Designing a Minibinder for the Ribosome Maturation Factor RimM

The target is the ribosome maturation factor RimM from Alkalibaculum.

Target sequence: MNEKLIVGKIGAPHGIKGEIKVFPLTDDPSRFEALRKVYVKSKEDYEEFEISSVKYNGPHLILKLEEINDRNDADRLKNKYLEISREDGISLEEDEYYIVDLIGLEVYEDGVKLGVLKDVISTGGTDLYEIQTEEKIMLVPAVSQYILKIDMDNRRIEASIPEGLKEL

Starting binder sequence: DDHDDRIDRIAELLLLLSALLSAILERAADDDEARRIIAQILPAAKNADNPEDILKLVQALYKFYRPIRRRNDDDGPETDYYRRRR

The predicted pose of the binder on its target:
């Protein structure tokens, strides 16, 4: 299991005093106001930073990290992902799931295993589940007619997939 | 009834086509890439009125999606996105 959650992508430095642009990758960008510890992955390890200020600027945020105090240091973080610990993640409602927790679940139809969820393709509307079977990939719209139940306790998805969608 | 089954299959495949097209266009690097993808599927889409032709469009779009997905993949952990499911 991954121990961190991605909340944004780091862009160019902002100014000369170490501020960074961050493009939110969360449904609620205002959550950054409550965050304190954030992480950036470096090879096999994480660098820890502390947020001292958050500003909003159109489609992105301007963050100041305590440990980053000049433009050159900010520039080394460019194009990396900003992450938080799972404990700092948004509390989910009963029928809500992080995508990271859905990937790897086994997909069943009428008691028969069809495959494993390999990815969720996010759109501006209906998402697609990318399901790997033994022979092929199935793309299934994530609608209640097709995705009947997500059982995290048993790590399985119950589905009813039209035959026409099994032919990809 | 065979007519109802064919309409249902078309509707199912159109939902898939629409979602996949949205995913591709959202991730296109620029307007030129988006136009190239549309131009490549347009001849087939012009005459697609049966499930088999629509499935071919879906397959073609998925082939476009895969390299775009790989280009936009990161090495990091999973995102802090949530999805409501039923």
């Amino acid at each position: 299991m991954n121990e961190k959650l991605i909340v944004g992508k780091i862009g160019a430095p902002h100014g000369i005093k170490g501020e960074i642009k961050v493009f939110p990758l969360t449904d609620d960008p205002s959550r950054f106001e409550a965050l304190r510890k954030v992480y950036v992955k470096s090879k096999e390890d994480y660098e820890e930073f502390e947020i001292s200020s958050v500003k909003y600027n159109g489609p992105h945020l301007i963050l100041k990290l305590e440990e980053i105090n000049d433009r050159n240091d900010a520039d080394r973080l460019k194009n990396k992902y900003l992450e938080i610990s799972r404990e700092d993640g948004i509390s989910l409602e009963e029928d809500e799931y992080y995508i990271v927790d859905l990937i790897g679940l086994e997909v069943y139809e009428d008691g028969v295993k069809l495959g494993v969820l390999k990815d969720v393709i996010s759109t501006g509307g209906t998402d697609l589940y990318e399901i790997q079977t033994e022979e092929k990939i199935m793309l299934v719209p994530a609608v209640s007619q097709y995705i009947l139940k997500i059982d995290m306790d048993n790590r399985r998805i119950e589905a009813s997939i039209p035959e026409g969608l099994k032919e990809l | 009834d065979d007519h109802d089954d064919r309409i249902d299959r078309i509707a199912e495949l159109l939902l898939l086509l629409s979602a996949l097209l949205s995913a591709i266009l959202e991730r296109a690097a620029d307007d030129d890439e988006a136009r190239r993808i549309i131009a490549q599927i347009l001849p087939a889409a012009k005459n697609a009125d049966n499930p088999e032709d629509i499935l071919k469009l879906v397959q073609a779009l998925y082939k476009f999606y895969r390299p775009i997905r790989r280009r936009n993949d990161d090495d990091g952990p999973e995102t802090d996105y949530y999805r409501r499911r039923r």

All structures and effects described here come from computation, and none has been measured by experiment.

The first candidate carries Asp80→Glu in the binder's C-terminal tail. With this mutation, the binder is predicted to bind the target more avidly. Asp80 packs against target Leu5 and Val7, shares a backbone hydrogen bond with Ile6 and forms a salt bridge with Arg31. Glu80 keeps the charge and reaches farther, but in this model it only packs against Leu5 and Ile6, so its contacts do not explain the gain. The candidate becomes the template, the design on which further mutations are made.

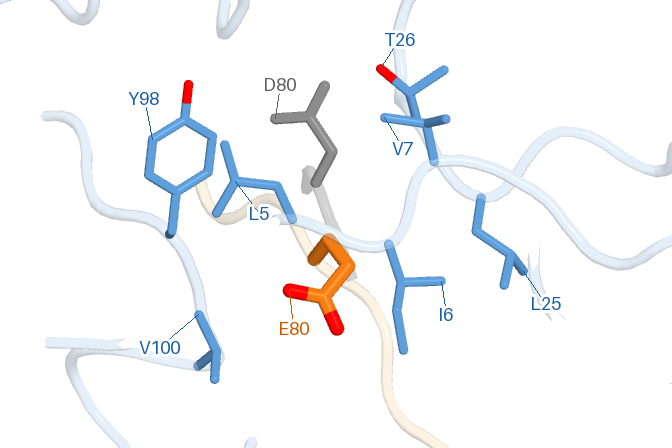
Asp80→Glu near target Leu5, Ile6 and Val7, with the old side chain gray, the new one orange and target residues blue. In every panel, a dashed line is a polar contact in that particular model; the text follows the consensus of the predictions, so the two can differ.

Our model suggests that Ala23→Gly, in the binder's first helix, greatly hinders recognition of the target. The alanine methyl group grazes target Ile121, Thr123 and Leu128, whereas glycine makes no lasting contact. Removing the methyl probably leaves a gap and makes the helix less stable. The template is retained.

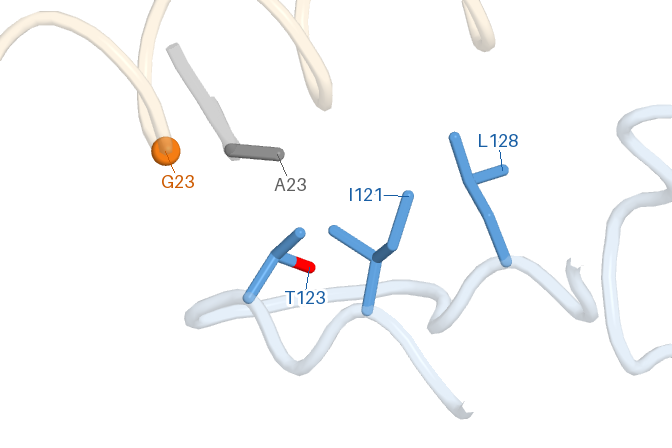
Ala23→Gly beside target Ile121, Thr123 and Leu128.

After Tyr81→Phe in the tail, the binder is expected to bind as before. Tyr81 rests on target Asp27; phenylalanine also meets Leu25 and Thr26 and makes a backbone hydrogen bond with Ile99. The tyrosine hydroxyl appears dispensable, but its removal brings no clear benefit and is not adopted.

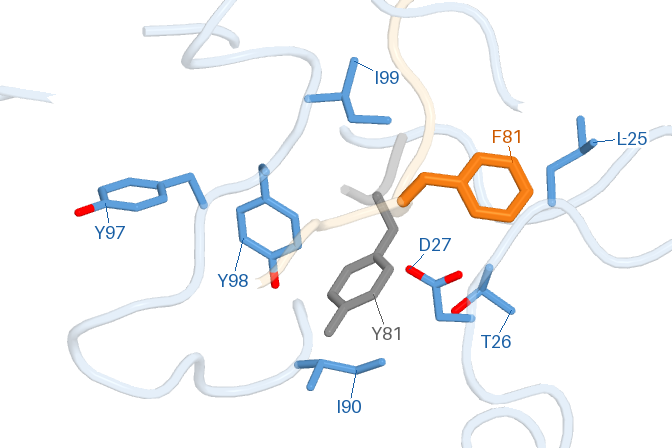
Tyr81→Phe with target Leu25, Thr26, Asp27 and Ile99.

With Glu12→Ala in the first helix, the binder is predicted to bind much as before. Glutamate packs against target Pro162, and alanine reaches both Pro162 and Leu165. These are nonpolar neighbors, which suggests that the charge contributes little. The template keeps Glu12.

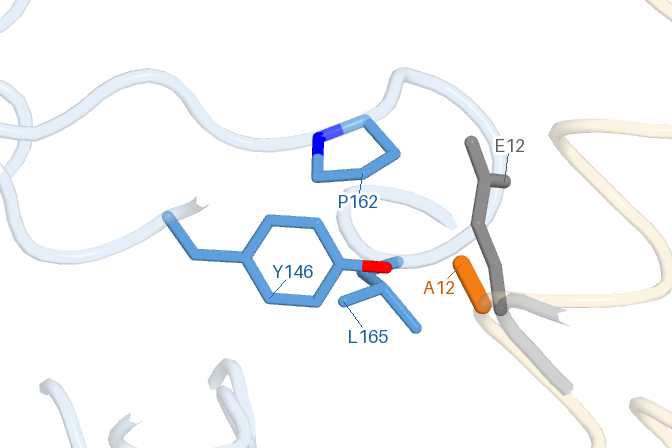
Glu12→Ala near target Tyr146, Pro162 and Leu165.

Our model suggests that Tyr82→Leu hinders recognition. This tail tyrosine only brushes target residues Glu96 to Ile99, while leucine packs against Leu92 and Tyr98 and makes a backbone hydrogen bond to Asp27. The local contacts therefore do not account for the decline, although elsewhere binder Leu15 loses its hold on target Val143 and Tyr146. Tyr82 stays.

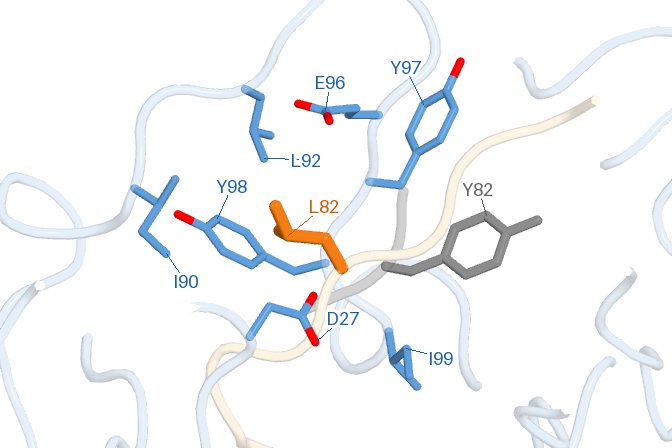
Tyr82→Leu among target Asp27, Leu92, Glu96 and Tyr98.

After Val58→Ile in the third helix, the binder is expected to bind much as it did. Both branched, nonpolar side chains pack against target Leu168, and the added carbon finds no new partner. The template is unchanged.

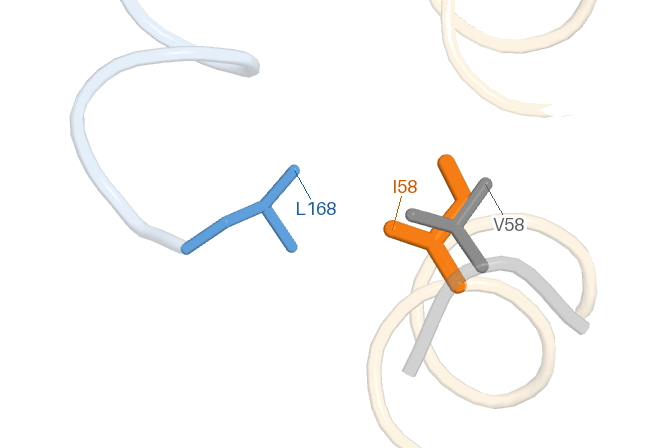
Val58→Ile next to target Leu168.

With Tyr81→Lys and Arg83→Ser together, the binder is predicted to bind more avidly. Where Tyr81 meets only target Asp27, Lys81 lies along Leu25, Thr26 and Asp27 and forms a backbone hydrogen bond with Ile99. Arg83 packs against target Glu96; Ser83 instead pairs its backbone with Tyr97 and hydrogen-bonds to Asp127. The tail seems to settle more closely onto the target, though neither mutation can be credited alone. Both enter the template.

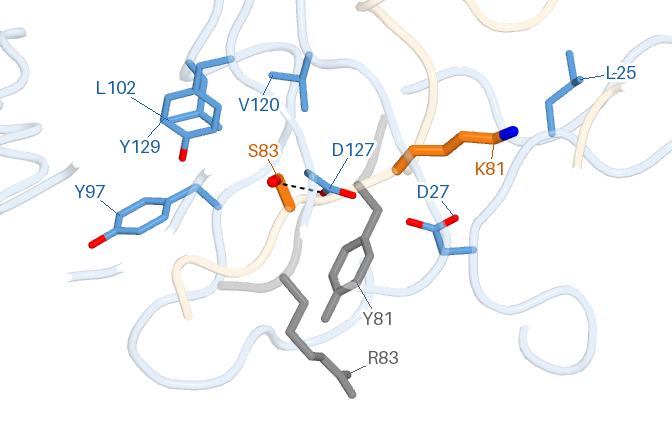
Tyr81→Lys and Arg83→Ser with target Leu25, Asp27, Tyr97 and Asp127.

Our model suggests that combining Lys81→Arg and Arg85→Gln does not affect recognition. Arg81 keeps the backbone bond to target Ile99 and adds a salt bridge with Asp27. Gln85 gives up the arginine's salt bridge with target Asp95 but preserves the backbone bond to that residue and the contact with Ile147. The changes may offset each other, or both may matter little. Neither is kept.

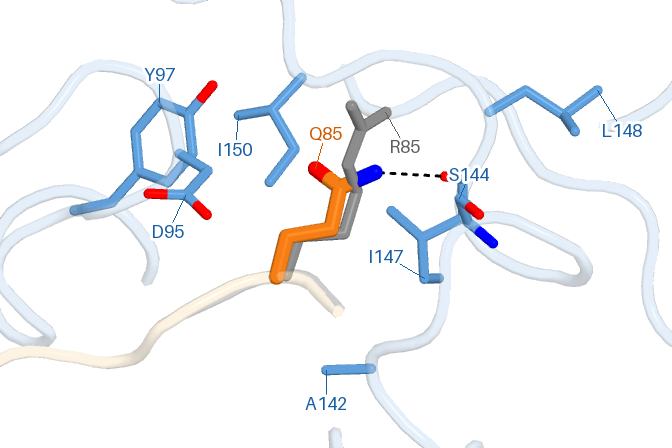
Arg85→Gln near target Asp95, Ile147 and Leu148.

After Glu26→Asp and Glu80→Lys, the binder is expected to bind more loosely. Residue 26, in the first helix, is at most lightly in touch with the target around Thr123 in either form. Glu80, by contrast, is well anchored in the current template, with a salt bridge to target Arg31, a hydrogen bond to Thr26 and backbone bonds to Ile6 and Asp27. Lys80 abandons these and lies by target Ile99 and Ser122. Repulsion from Arg31 is a plausible cause, although the two mutations are not separated. The template stands.

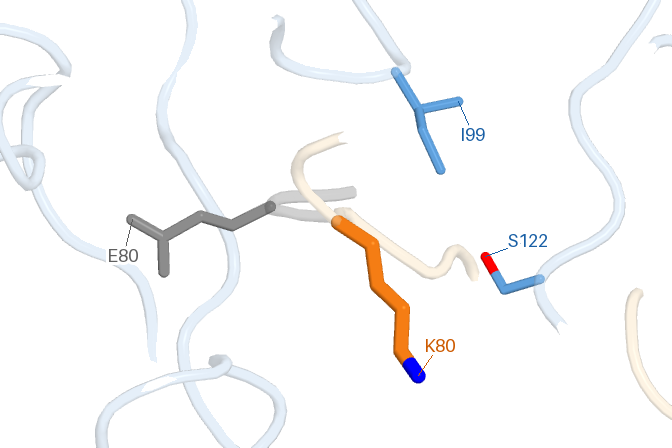
Glu80→Lys near target Ile99 and Ser122, with the old binder laid onto the new pose.

With Lys81→Asn and Arg85→Ile, the computed affinity stays about the same. Asn81 loses the packing along target Leu25 to Asp27 but retains the backbone bond to Ile99. Ile85 trades the salt bridge with target Asp95 for packing that includes Tyr97, Tyr129 and Val143, while its backbone still pairs with Asp95. Main-chain bonds may matter more than side-chain identity at these positions. The pair is not carried forward.

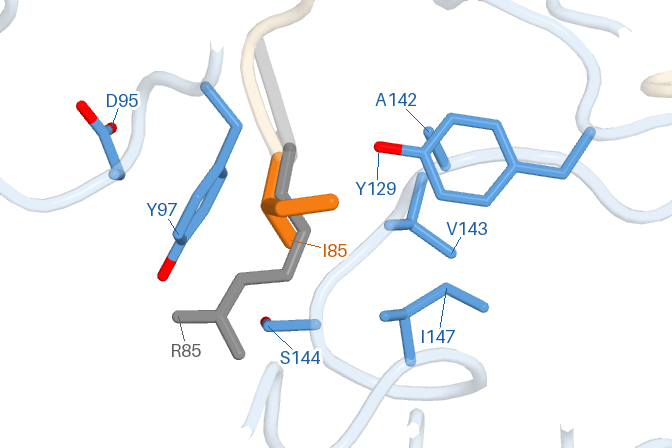
Arg85→Ile among target Asp95, Tyr97, Tyr129, Val143 and Ile147.

Our model suggests that Tyr62→Leu, in the third helix, enhances recognition. Tyr62 hydrogen-bonds to target Glu130 and packs against Leu139, whereas leucine only skims Leu139. Meanwhile binder Leu15 gains target Val143 and Tyr146, and binder Leu16 moves from target Leu128 and Leu139 to Pro141. The smaller side chain may let the helices seat differently, which could outweigh the lost hydrogen bond. This candidate becomes the template.

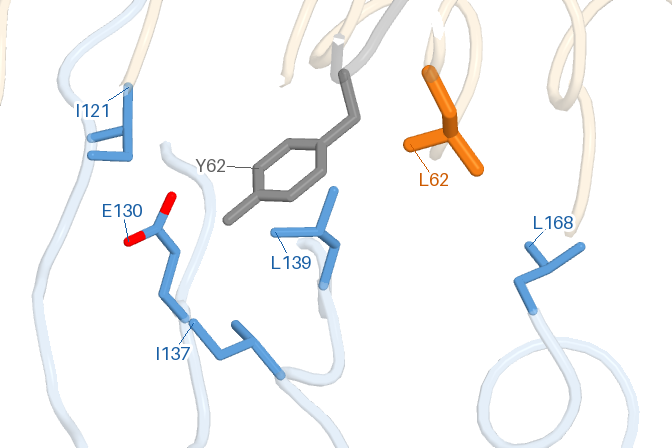
Tyr62→Leu near target Glu130, Leu139 and Leu168.

After Arg66→Lys, also in the third helix, the binder is expected to bind as before. The positive charge is conserved, and neither side chain makes a persistent contact with the target. Arg66 remains.

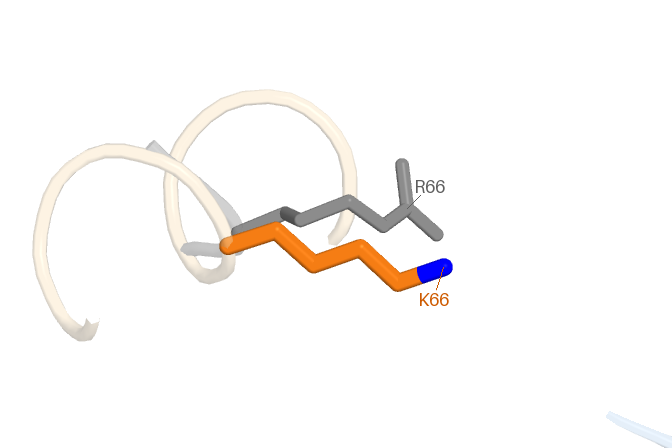
Arg66→Lys, with no target residue close enough to be drawn.

With Leu15→Phe in the first helix, the binder is predicted to bind less avidly. Leucine fits against target Pro141, Val143 and Tyr146. Phenylalanine keeps Pro141 but exchanges the others for Thr126, and binder Tyr65 loses its contacts with target Glu130 and Leu139. The rigid ring probably suits this hydrophobic patch less well and shifts the helices. Leu15 is retained.

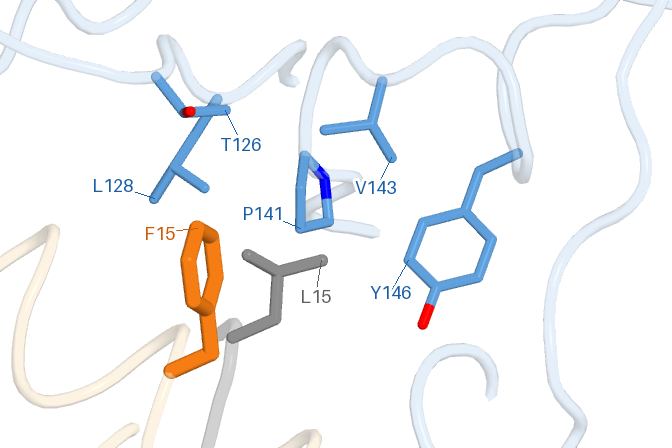
Leu15→Phe with target Thr126, Pro141, Val143 and Tyr146.

Our model suggests that Gly76→Asn with Arg85→Thr leaves recognition unchanged. In the loop leading into the tail, Asn76 touches target Ile6, where glycine has no regular partner. The shorter Thr85 packs against target Val143 and Ser144 but lacks the arginine's hydrogen bonds to the backbone of Ile147 and Leu148. With no net gain, the template stays as it is.

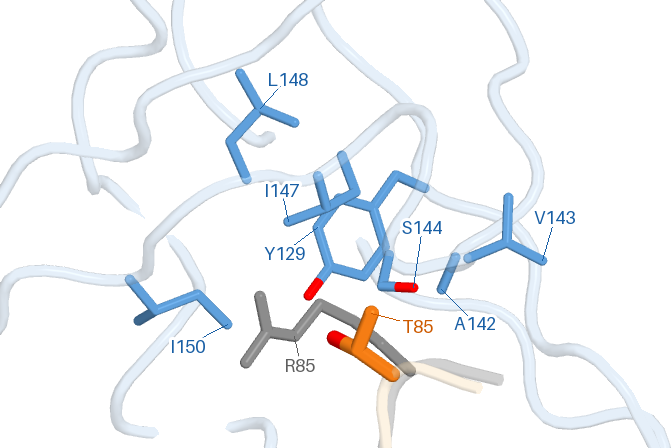
Arg85→Thr near target Val143, Ser144, Ile147 and Leu148.

After Glu78→Asn and Arg85→Thr, the binder is expected to bind about as tightly. Like glutamate, Asn78 hydrogen-bonds to target Asn2, packs against Val100 and pairs its backbone with Ile6, so these contacts seem not to need a charge. Thr85 again moves to target Val143 and Ser144. Neither mutation is adopted.

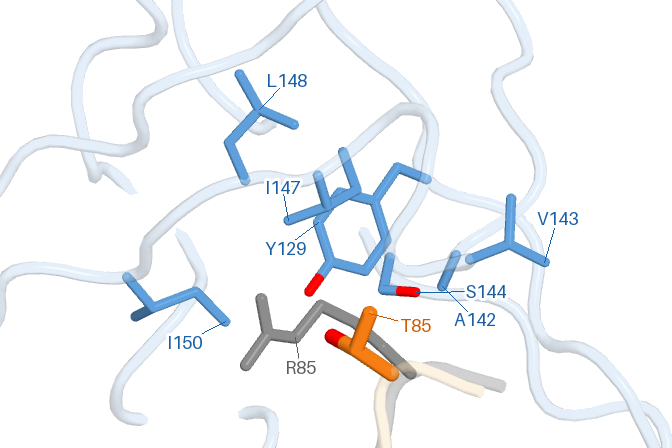
Arg85→Thr beside target Ala142, Val143, Ser144 and Ile147.

With Ala19→Asn in the first helix, the binder is predicted to bind far less avidly. Ala19 sits on target Leu128. Asparagine adds packing against Thr123 and Thr126 and a hydrogen bond to the Thr126 backbone, but binder Leu15 loses target Val143 and Tyr146. A larger, polar group on this nonpolar surface probably displaces the helix, at a cost the new contacts cannot repay. Ala19 stays.

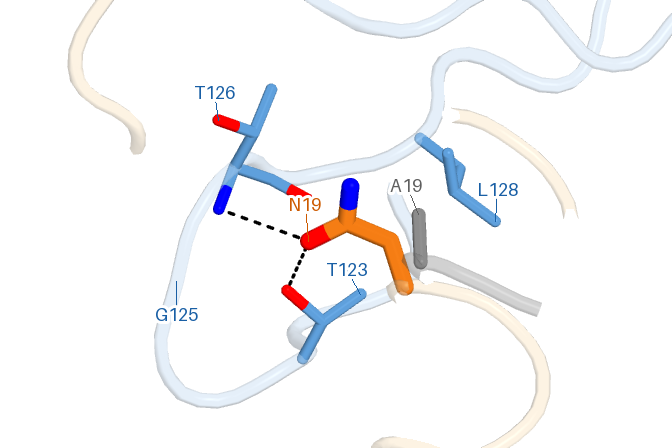
Ala19→Asn with target Thr123, Thr126 and Leu128.

Our model suggests that Ala23→Gly, now made on the template containing Leu62, severely hinders recognition. Of the alanine's light contacts with target Ile121, Thr123 and Leu128, only a glancing one with Thr123 survives, and binder Tyr65 loses target Glu130 and Leu139. The penalty thus appears in both backgrounds, and the mutation is set aside.

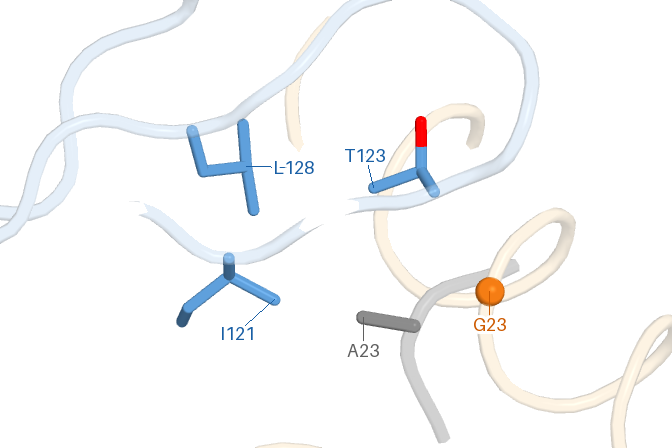
Ala23→Gly near target Ile121, Thr123 and Leu128.

After Ala23→Leu, the binder is expected to bind much more loosely. Leucine packs against target Ile121 but loses the alanine's slight contact with Thr123 and Leu128. Since leucine favors helices, flexibility alone cannot explain the results at this position; the space more probably fits a methyl group and little else. The template keeps Ala23.

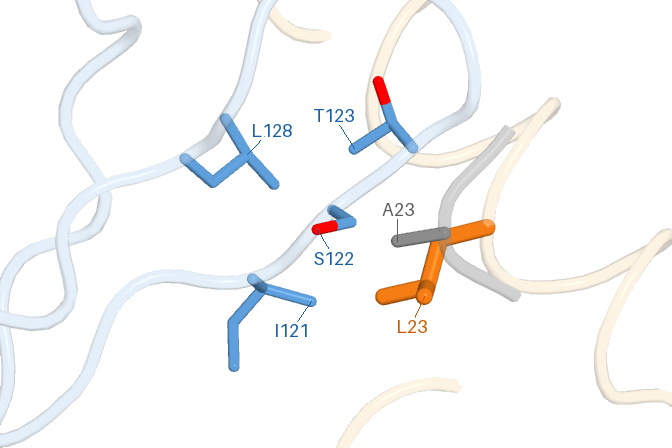
Ala23→Leu among target Ile121, Ser122, Thr123 and Leu128.

The best design is therefore the template carrying Tyr62→Leu, Asp80→Glu, Tyr81→Lys and Arg83→Ser. It is predicted to bind far better than the starting binder, and its interface is modelled with confidence.

Final binder sequence: DDHDDRIDRIAELLLLLSALLSAILERAADDDEARRIIAQILPAAKNADNPEDILKLVQALLKFYRPIRRRNDDDGPETEKYSRRR

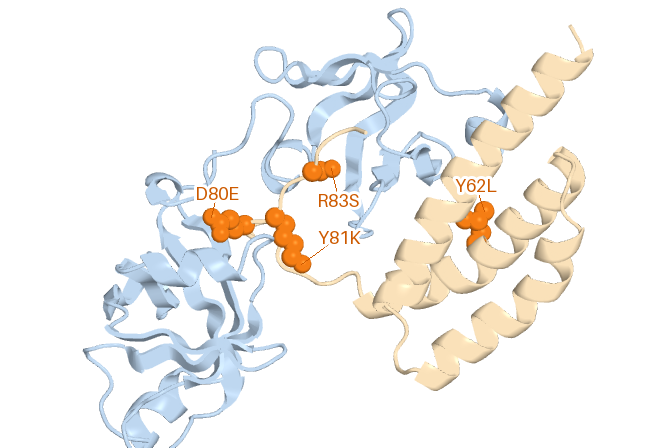
The final complex, with the target pale blue, the binder pale orange and the side chains that differ from the start as orange spheres.

The predictions favor a binder that engages RimM with both a helical face and an extended tail. On the first helix, binder Leu15, Leu16, Ala19 and Leu20 cover the hydrophobic surface formed by target Leu128, Pro141, Val143, Tyr146 and Leu165. Size appears critical: alanine is preferred at 19 and 23, and leucine at 15. On the third helix, leucine is favored over tyrosine at 62, while binder Tyr65 and Arg69 supply polar partners for target Glu130 and Asp119.

In the tail, the models favor backbone pairing with target Ile6, Asp27, Tyr97 and Ile99, glutamate at binder position 80 facing target Arg31, and tyrosine over leucine at 82. Lys81 and Ser83 are favored as a pair, with the serine hydrogen-bonding to target Asp127. Binder positions 12, 58, 66, 76, 78, 81 and 85 tolerate the alternatives tried. The predictions argue against glycine or leucine at 23, asparagine at 19, phenylalanine at 15 and, less certainly, a positive charge at 80. Added contacts alone do not imply tighter predicted binding, particularly when a larger side chain disturbs the fit of the first helix.